Our target was a lipoyl-binding domain-containing protein from Lactobacillaceae: MNEATYFWTKEIDGKTRVGLTKAGQDELGSIKFANLPSVGDQVTAGKTLMSVEAEKAVSDIDSPVSGKIVAVNPQLDNDFDALNGEAEADAWLVDVQPA

The starting binder was a nanobody: DVQLVESGGGLVQAGGSLRLSCAASGFTVGSSNMYWGRQAPGKGREWVSGIMKNTDRTAYASSVKGRFTISRDNAKNTLYLQMNNLKPEDTALYYCVKFRDFDDLQTSGGGGSAYWGQGTQVTVSS

Modelled complex:
Amino acid sequence: MNEATYFWTKEIDGKTRVGLTKAGQDELGSIKFANLPSVGDQVTAGKTLMSVEAEKAVSDIDSPVSGKIVAVNPQLDNDFDALNGEAEADAWLVDVQPA
Amino acid sequence: DVQLVESGGGLVQAGGSLRLSCAASGFTVGSSNMYWGRQAPGKGREWVSGIMKNTDRTAYASSVKGRFTISRDNAKNTLYLQMNNLKPEDTALYYCVKFRDFDDLQTSGGGGSAYWGQGTQVTVSS
């Protein structure tokens, strides 16, 4: 499984922002509901970053980075339309502080 | 031992109401992202409504918004789906789903990412 297909990363003030690429959106299809880490959780590159409700089953998508979750996109508390939209910058998921 | 047991389904006339329950064991319902799904005969699986862990934030499929309400009772460790103004199109097997806890996914070598109940049948007659 290639994490670069699903996620982009961007350095912001010493943190790594992780978002969903357009290719990742296309591969997953319309995202209805997702399971994301919480602030304070430790994520490990190559282990699950998020789980999504997809057509056939819940799919696990592996993290491209390791570190501590320090922010989660607050727009996802309302709905997941940001993850299905055209603007990749709006489809950010989490900010990760490297160990 | 995560276990999810749905109940409250049955036969109801259009316009009627039902309340589904999902009794959980092996975890605390308030600490997990959970949702209700449904599957009608001969059709694909449909996500219905979800509720976010640690908050009361909820989301609904457009087909049920305004008619269905998801809720949970942490003291009874139970997830609910209140279904009002039922339509024949709501006929389906309804099931609850728990995402695996994030820490569990970090340490497991594989397996599914969710636990599923067996479902409770809802049939809405016209």

The site spanned the target's strands around Phe33, Asn35, Glu53 and Val58, the adjoining loops, and the stretch from Leu76 to Phe80. At the outset, the binder's Asn33, Tyr35, Trp47, Met52 and Phe99 gathered around target Phe33, while its CDR3 loop reached toward target Pro37, Thr48 and Asp60. Numbering is sequential along each chain and follows no antibody scheme.

All the structures and binding effects here were computed, and none was measured in a laboratory. Each candidate was built on, and compared with, the best design so far, the incumbent.

## Candidate 1: position 59

We begin with alanine 59 to glutamine, in CDR2; predicted target binding was enhanced. Alanine had made no lasting contact. Glutamine lay against target Phe33, Asp79 and Phe80 and hydrogen-bonded to the backbone of Asn78, so its length and amide tip probably bridged a gap. This became the incumbent.

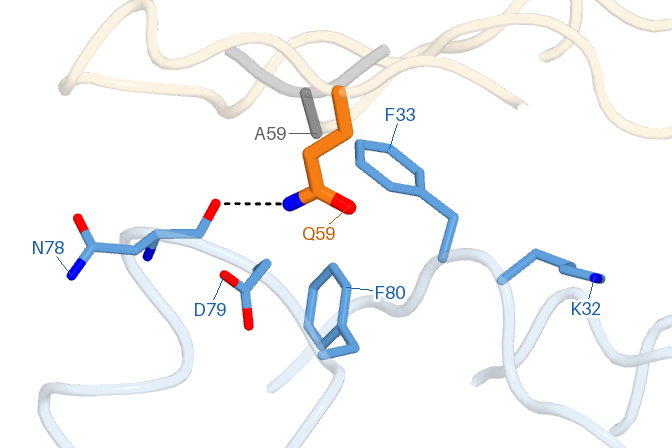
Alanine 59 to glutamine near target Phe33, Asn78 and Phe80, with the old side chain gray, the new one orange and target residues blue. Only one of the repeated predictions is pictured each time, with dashes for its possible hydrogen bonds; the text follows the consensus of the predictions, so the two can differ.

## Candidate 2: positions 51 and 111

Scoring of isoleucine 51 to threonine, in CDR2, with glycine 111 to lysine, in CDR3, placed the pair below the incumbent in predicted binding. Before and after, position 51 only grazed target Phe33, and position 111 target Asp60. Lysine formed no salt bridge, and binder Phe99 lost contact with target Ala34. Neither mutation could be blamed individually, and both were dropped.

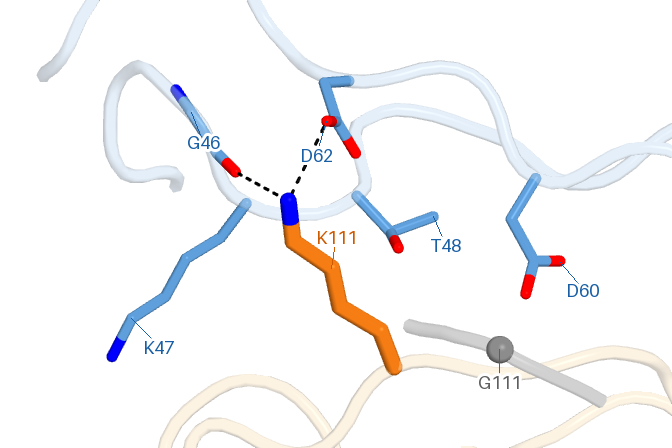
Glycine 111 to lysine, with target Thr48, Asp60 and Asp62.

## Candidate 3: position 105

In the leucine 105 to serine variant, the modelled interaction was preserved. Both side chains rested on target Thr48, suggesting that this CDR3 position had little need of hydrophobic bulk. The incumbent stayed.

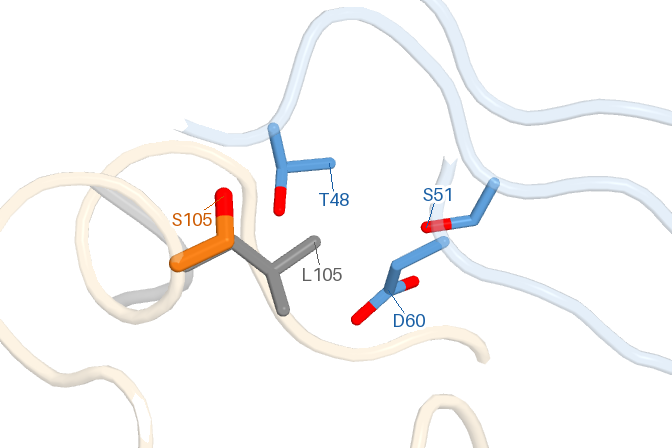
Leucine 105 to serine, with target Thr48, Ser51 and Asp60.

## Candidate 4: position 99

Computationally, the binder carrying phenylalanine 99 to asparagine bound far less favorably than the incumbent. This CDR3 ring had lain across target Phe33, Ala34, Asn35, Ser51 and Val52. With asparagine, the binder could not be placed reliably, plausibly because a small polar group could not cover that surface. Phenylalanine was retained.

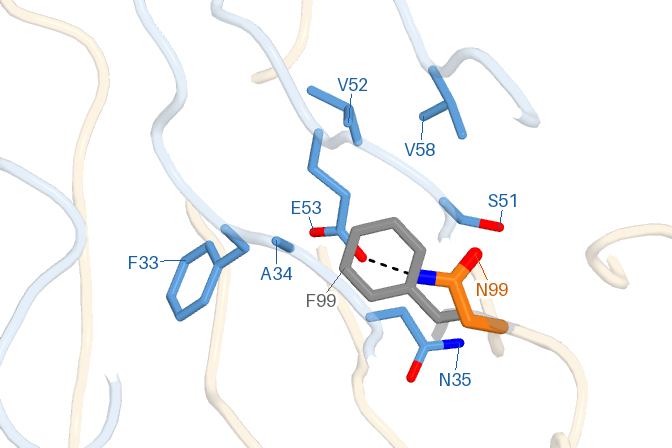
Phenylalanine 99 to asparagine, among target Phe33, Asn35, Ser51 and Val52.

## Candidate 5: positions 33 and 105

Next came asparagine 33 to threonine, in CDR1, with leucine 105 to histidine; predicted binding was greatly enhanced. Asparagine had touched target Phe33 and hydrogen-bonded to the backbone of Ala34. Threonine kept the Phe33 contact while both packing against and hydrogen-bonding to target Asn35, a double role suited to its methyl and hydroxyl. Histidine gave up leucine's contact with target Thr48.

Elsewhere, binder Lys53 and Gln59 gained hydrogen bonds to the backbone of target Leu36 and Leu76, respectively. Neither mutation was tested alone, so the credit belonged to the pair, and both entered the incumbent.

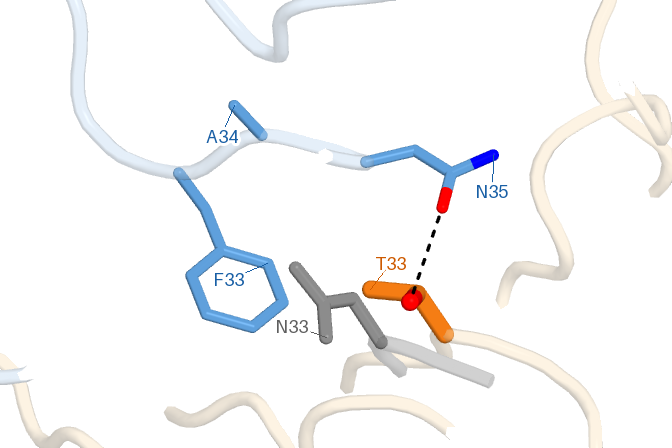
Asparagine 33 to threonine, beside target Phe33, Ala34 and Asn35.

## Candidate 6: position 99

Scoring of phenylalanine 99 to tryptophan put its predicted binding far below the incumbent's. Phenylalanine by now also reached target Val58, whereas tryptophan yielded no dependable pose. Aromatic character was apparently not enough, and the larger ring may not have fitted. The mutation was discarded.

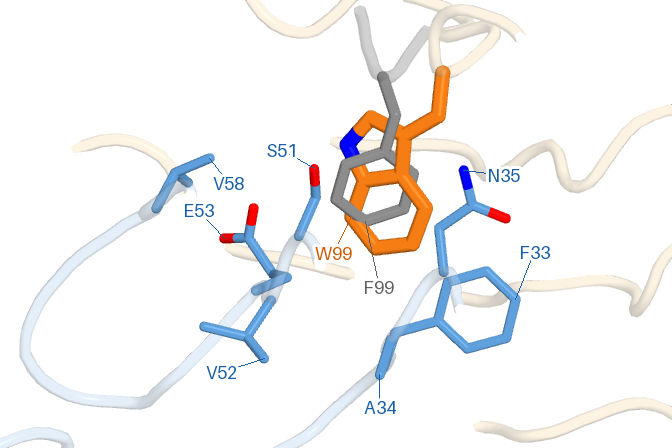
Phenylalanine 99 to tryptophan, among target Phe33, Val52 and Val58.

## Candidate 7: position 59

In the glutamine 59 to alanine variant, the computed interaction was greatly weakened. Glutamine had packed against target Phe33, Asn78 and Phe80 and hydrogen-bonded to the backbone of Leu76 and Asp77. Alanine reached only Phe33. The reversal supported the idea that glutamine tied CDR2 to this helical stretch, and glutamine stayed.

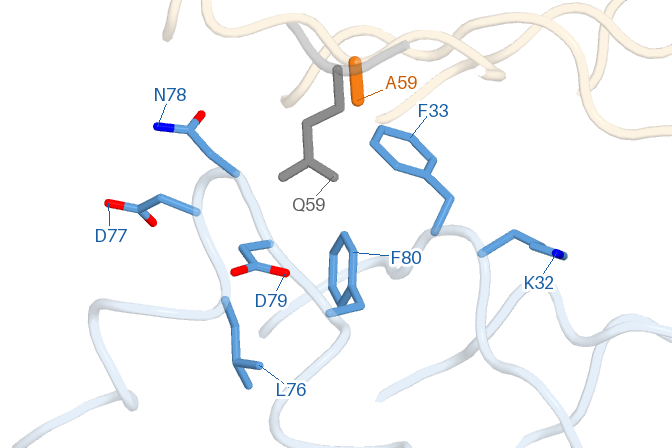
Glutamine 59 to alanine, with target Phe33, Leu76, Asp77, Asn78 and Phe80.

## Candidate 8: positions 111 and 112

Computationally, the binder carrying glycine 111 to histidine and glycine 112 to serine bound comparably to the incumbent. Both CDR3 glycines had brushed target Asp60, and Gly112 also Val58. Neither replacement made a persistent contact, so little seemed to be lost or gained. Neither was kept.

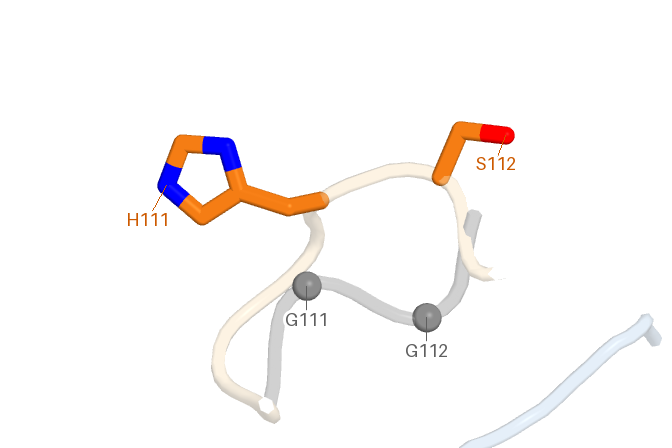
Glycine 111 to histidine and glycine 112 to serine, with the old binder laid onto the new pose and no target residue near enough to draw.

## Candidate 9: positions 59 and 99

Here the mutations were glutamine 59 to alanine and phenylalanine 99 to tyrosine; predicted binding was sharply diminished. Both original residues had touched target Phe33, and the variant found no trustworthy pose. Alanine 59 had already been very costly alone, so the effect of tyrosine's extra hydroxyl remained unknown. The incumbent stood.

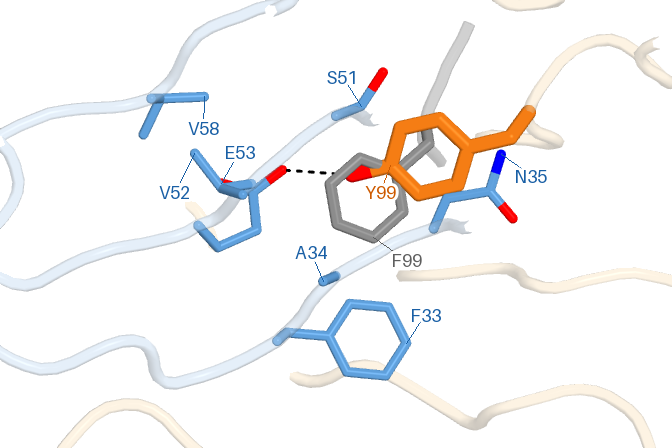
Phenylalanine 99 to tyrosine, among target Phe33, Asn35 and Val58.

## Candidate 10: position 57

Scoring of arginine 57 to isoleucine, in CDR2, placed it above the incumbent in predicted binding. Both residues lay against target Asp77, while binder Met52 lost its contact with that aspartate. Arginine had formed no salt bridge there, so its charge may have been dispensable, but the contacts did not explain the gain. Isoleucine was carried forward.

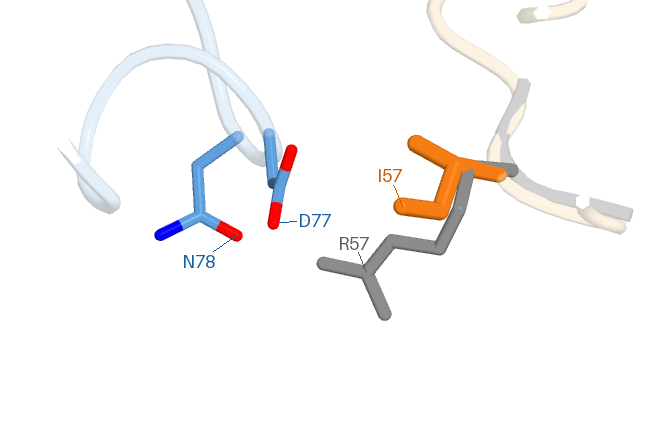
Arginine 57 to isoleucine, beside target Asp77 and Asn78.

## Candidate 11: position 33

In the threonine 33 to aspartate variant, the modelled interaction was much weakened. Aspartate kept the packing and hydrogen bond with target Asn35 but lost target Phe33. Binder Met52 also left target Phe80, and binder Phe102 left target Asn35 and Leu36. A negative charge probably sat poorly beside an aromatic ring on an already acidic target. Threonine remained.

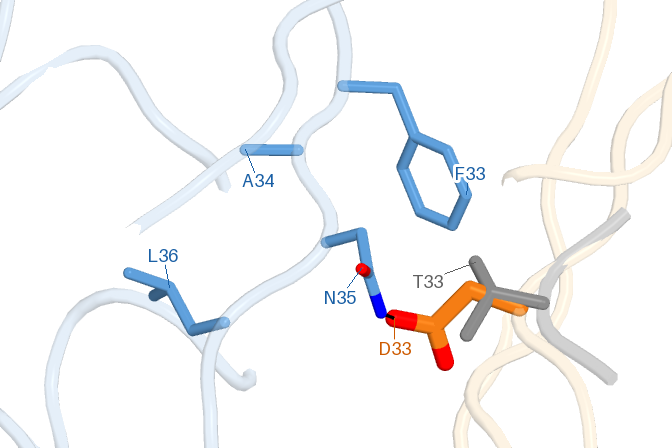
Threonine 33 to aspartate, with target Phe33, Asn35 and Leu36.

## Candidate 12: positions 99 and 102

Computationally, the binder carrying phenylalanine 99 to asparagine and phenylalanine 102 to leucine bound far less favorably than the incumbent. The CDR3 ring at 102 had covered target Asn35 to Pro37 and Thr48 to Met50. No convincing pose emerged, but asparagine 99 alone had done the same earlier, so leucine could not be judged. Both rings stayed.

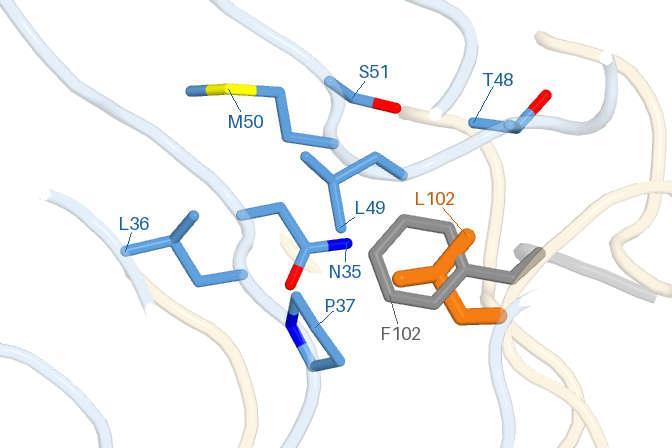
Phenylalanine 102 to leucine, among target Leu36, Pro37, Leu49 and Met50.

## Candidate 13: position 99

Then came phenylalanine 99 to glycine; predicted binding was greatly diminished. Glycine removed the ring lying between target Phe33 and Val58, and the binding position became uncertain. Alongside asparagine and tryptophan, this suggested a space closely matched to phenylalanine, which was retained.

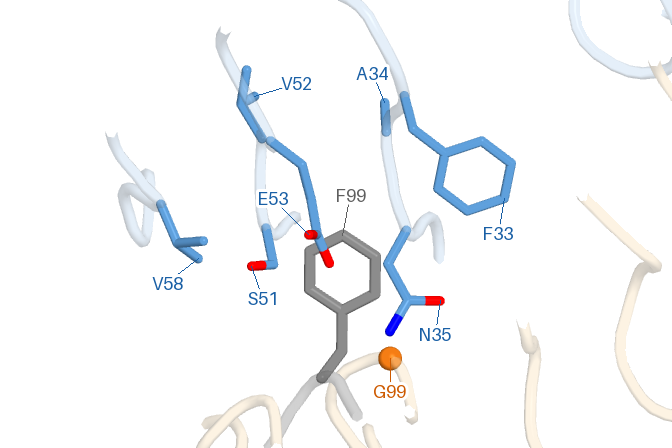
Phenylalanine 99 to glycine, among target Phe33, Ser51 and Val58.

## Candidate 14: positions 35 and 113

Scoring of tyrosine 35 to arginine, in CDR1, with serine 113 to arginine, in CDR3, put predicted binding far below the incumbent's. Tyrosine had packed on target Phe33 and Glu53 and hydrogen-bonded to the latter, while serine had hydrogen-bonded to target Asp60. Despite those acidic partners, the arginines gave no reliable pose. Either might have been too long for its place, and both were dropped.

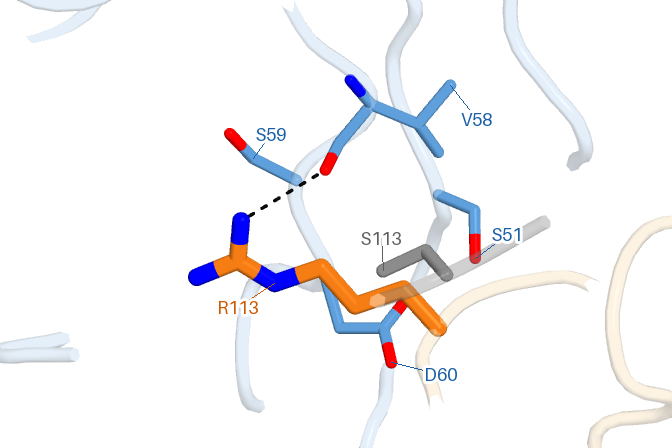
Serine 113 to arginine, with target Val58, Ser59 and Asp60.

## Candidate 15: position 114

In the alanine 114 to phenylalanine variant, the predicted interaction was weakened. Alanine, in CDR3, had touched only target Val58, and the ring added Ser51, Val52 and Ser59. However, binder Phe99 lost target Val58, and binder Phe102 lost target Asn35 and Leu36. The new ring seemed to compete with better-placed ones, so alanine stayed.

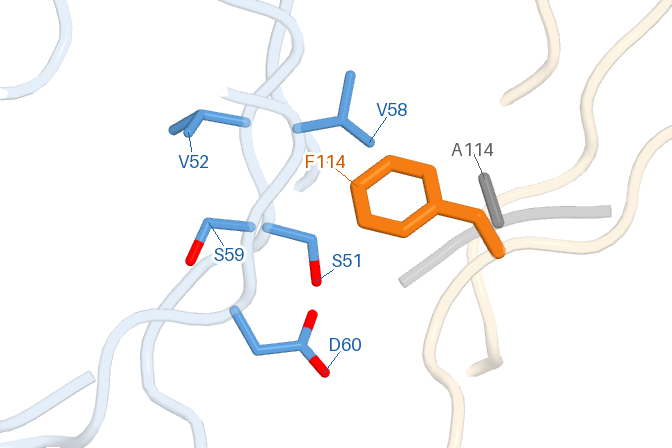
Alanine 114 to phenylalanine, with target Ser51, Val52, Val58 and Ser59.

## Candidate 16: position 50

Computationally, the binder carrying glycine 50 to proline bound much less favorably than the incumbent. Glycine, in CDR2, had only skimmed target Phe33, yet proline left the complex without a credible pose. It may have crowded that ring or distorted the binder's backbone, and it was discarded.

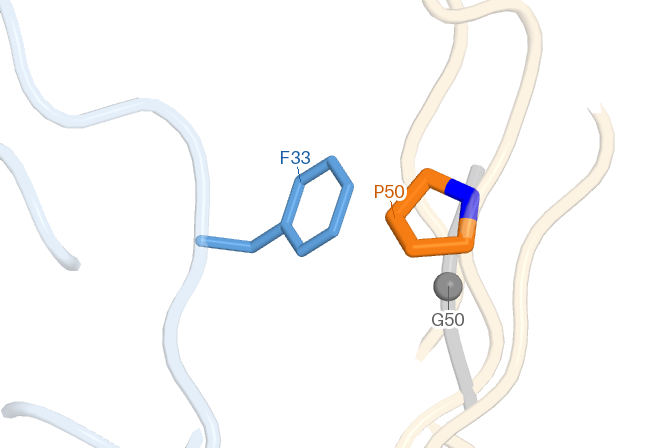
Glycine 50 to proline, beside target Phe33.

## Candidate 17: positions 33 and 50

This candidate combined threonine 33 to isoleucine with glycine 50 to leucine; predicted binding was sharply diminished, and no pose could be trusted. Isoleucine lacked the hydroxyl for bonding to target Asn35, while leucine added bulk where glycine had skirted target Phe33. Either could have been responsible, and neither was kept.

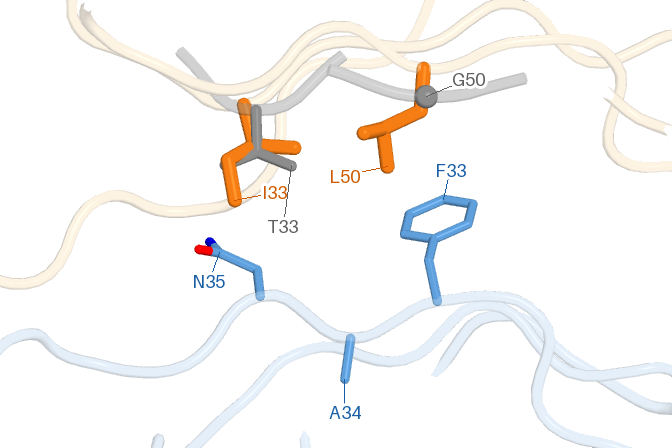
Threonine 33 to isoleucine and glycine 50 to leucine, with target Phe33, Ala34 and Asn35.

## Candidate 18: position 35

Scoring of tyrosine 35 to histidine placed it below the incumbent in predicted binding. Histidine still packed against target Phe33 and Glu53, but the hydrogen bond to Glu53 disappeared. The shorter side chain probably could not reach as tyrosine's hydroxyl had, and tyrosine stayed.

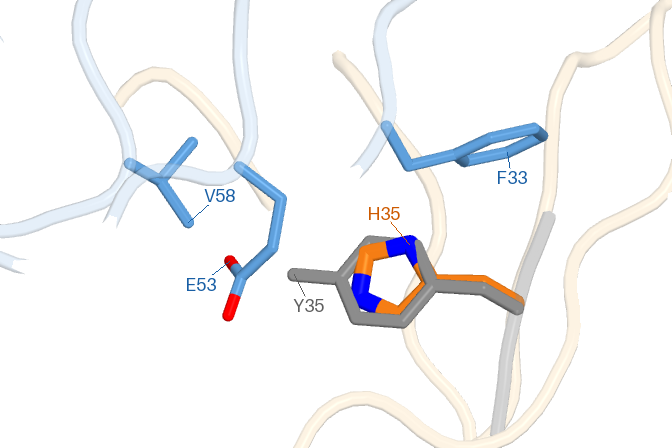
Tyrosine 35 to histidine, with target Phe33, Glu53 and Val58.

## The overall best design

The best design was candidate 10, carrying asparagine 33 to threonine, arginine 57 to isoleucine, alanine 59 to glutamine and leucine 105 to histidine. It had a confidently modelled interface and was predicted to bind far better than the starting nanobody.

Its sequence was: DVQLVESGGGLVQAGGSLRLSCAASGFTVGSSTMYWGRQAPGKGREWVSGIMKNTDITQYASSVKGRFTISRDNAKNTLYLQMNNLKPEDTALYYCVKFRDFDDHQTSGGGGSAYWGQGTQVTVSS

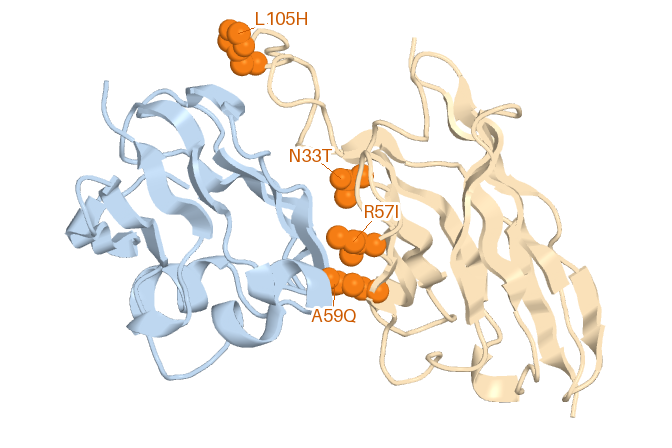
The whole final complex, with the target pale blue, the binder pale orange and the side chains that differ from the start as orange spheres.

## What this target wants

The predictions favored a close-fitting enclosure of target Phe33, built from binder Thr33, Tyr35, Trp47, Met52, Gln59 and Phe99. Position 99 called for phenylalanine over smaller or larger alternatives, with binder Phe102 covering the neighboring patch at target Leu36, Pro37 and Leu49.

Around that core, they favored neutral polar groups with the reach to hydrogen-bond: glutamine 59 to the backbone of target Leu76 and Asp77, tyrosine 35 to target Glu53, and threonine 33 to target Asn35. On the binder, isoleucine outdid arginine at 57, while 105, 111 and 112 tolerated some change.

They argued against aspartate at binder position 33, proline at 50, shortening the side chains at 35 or 59, and a bulky ring at 114. Nor did the candidates adding positive charge near the target's acidic residues help. The modelled interface rewarded fit around Phe33 and well-placed hydrogen bonds over extra charge or bulk.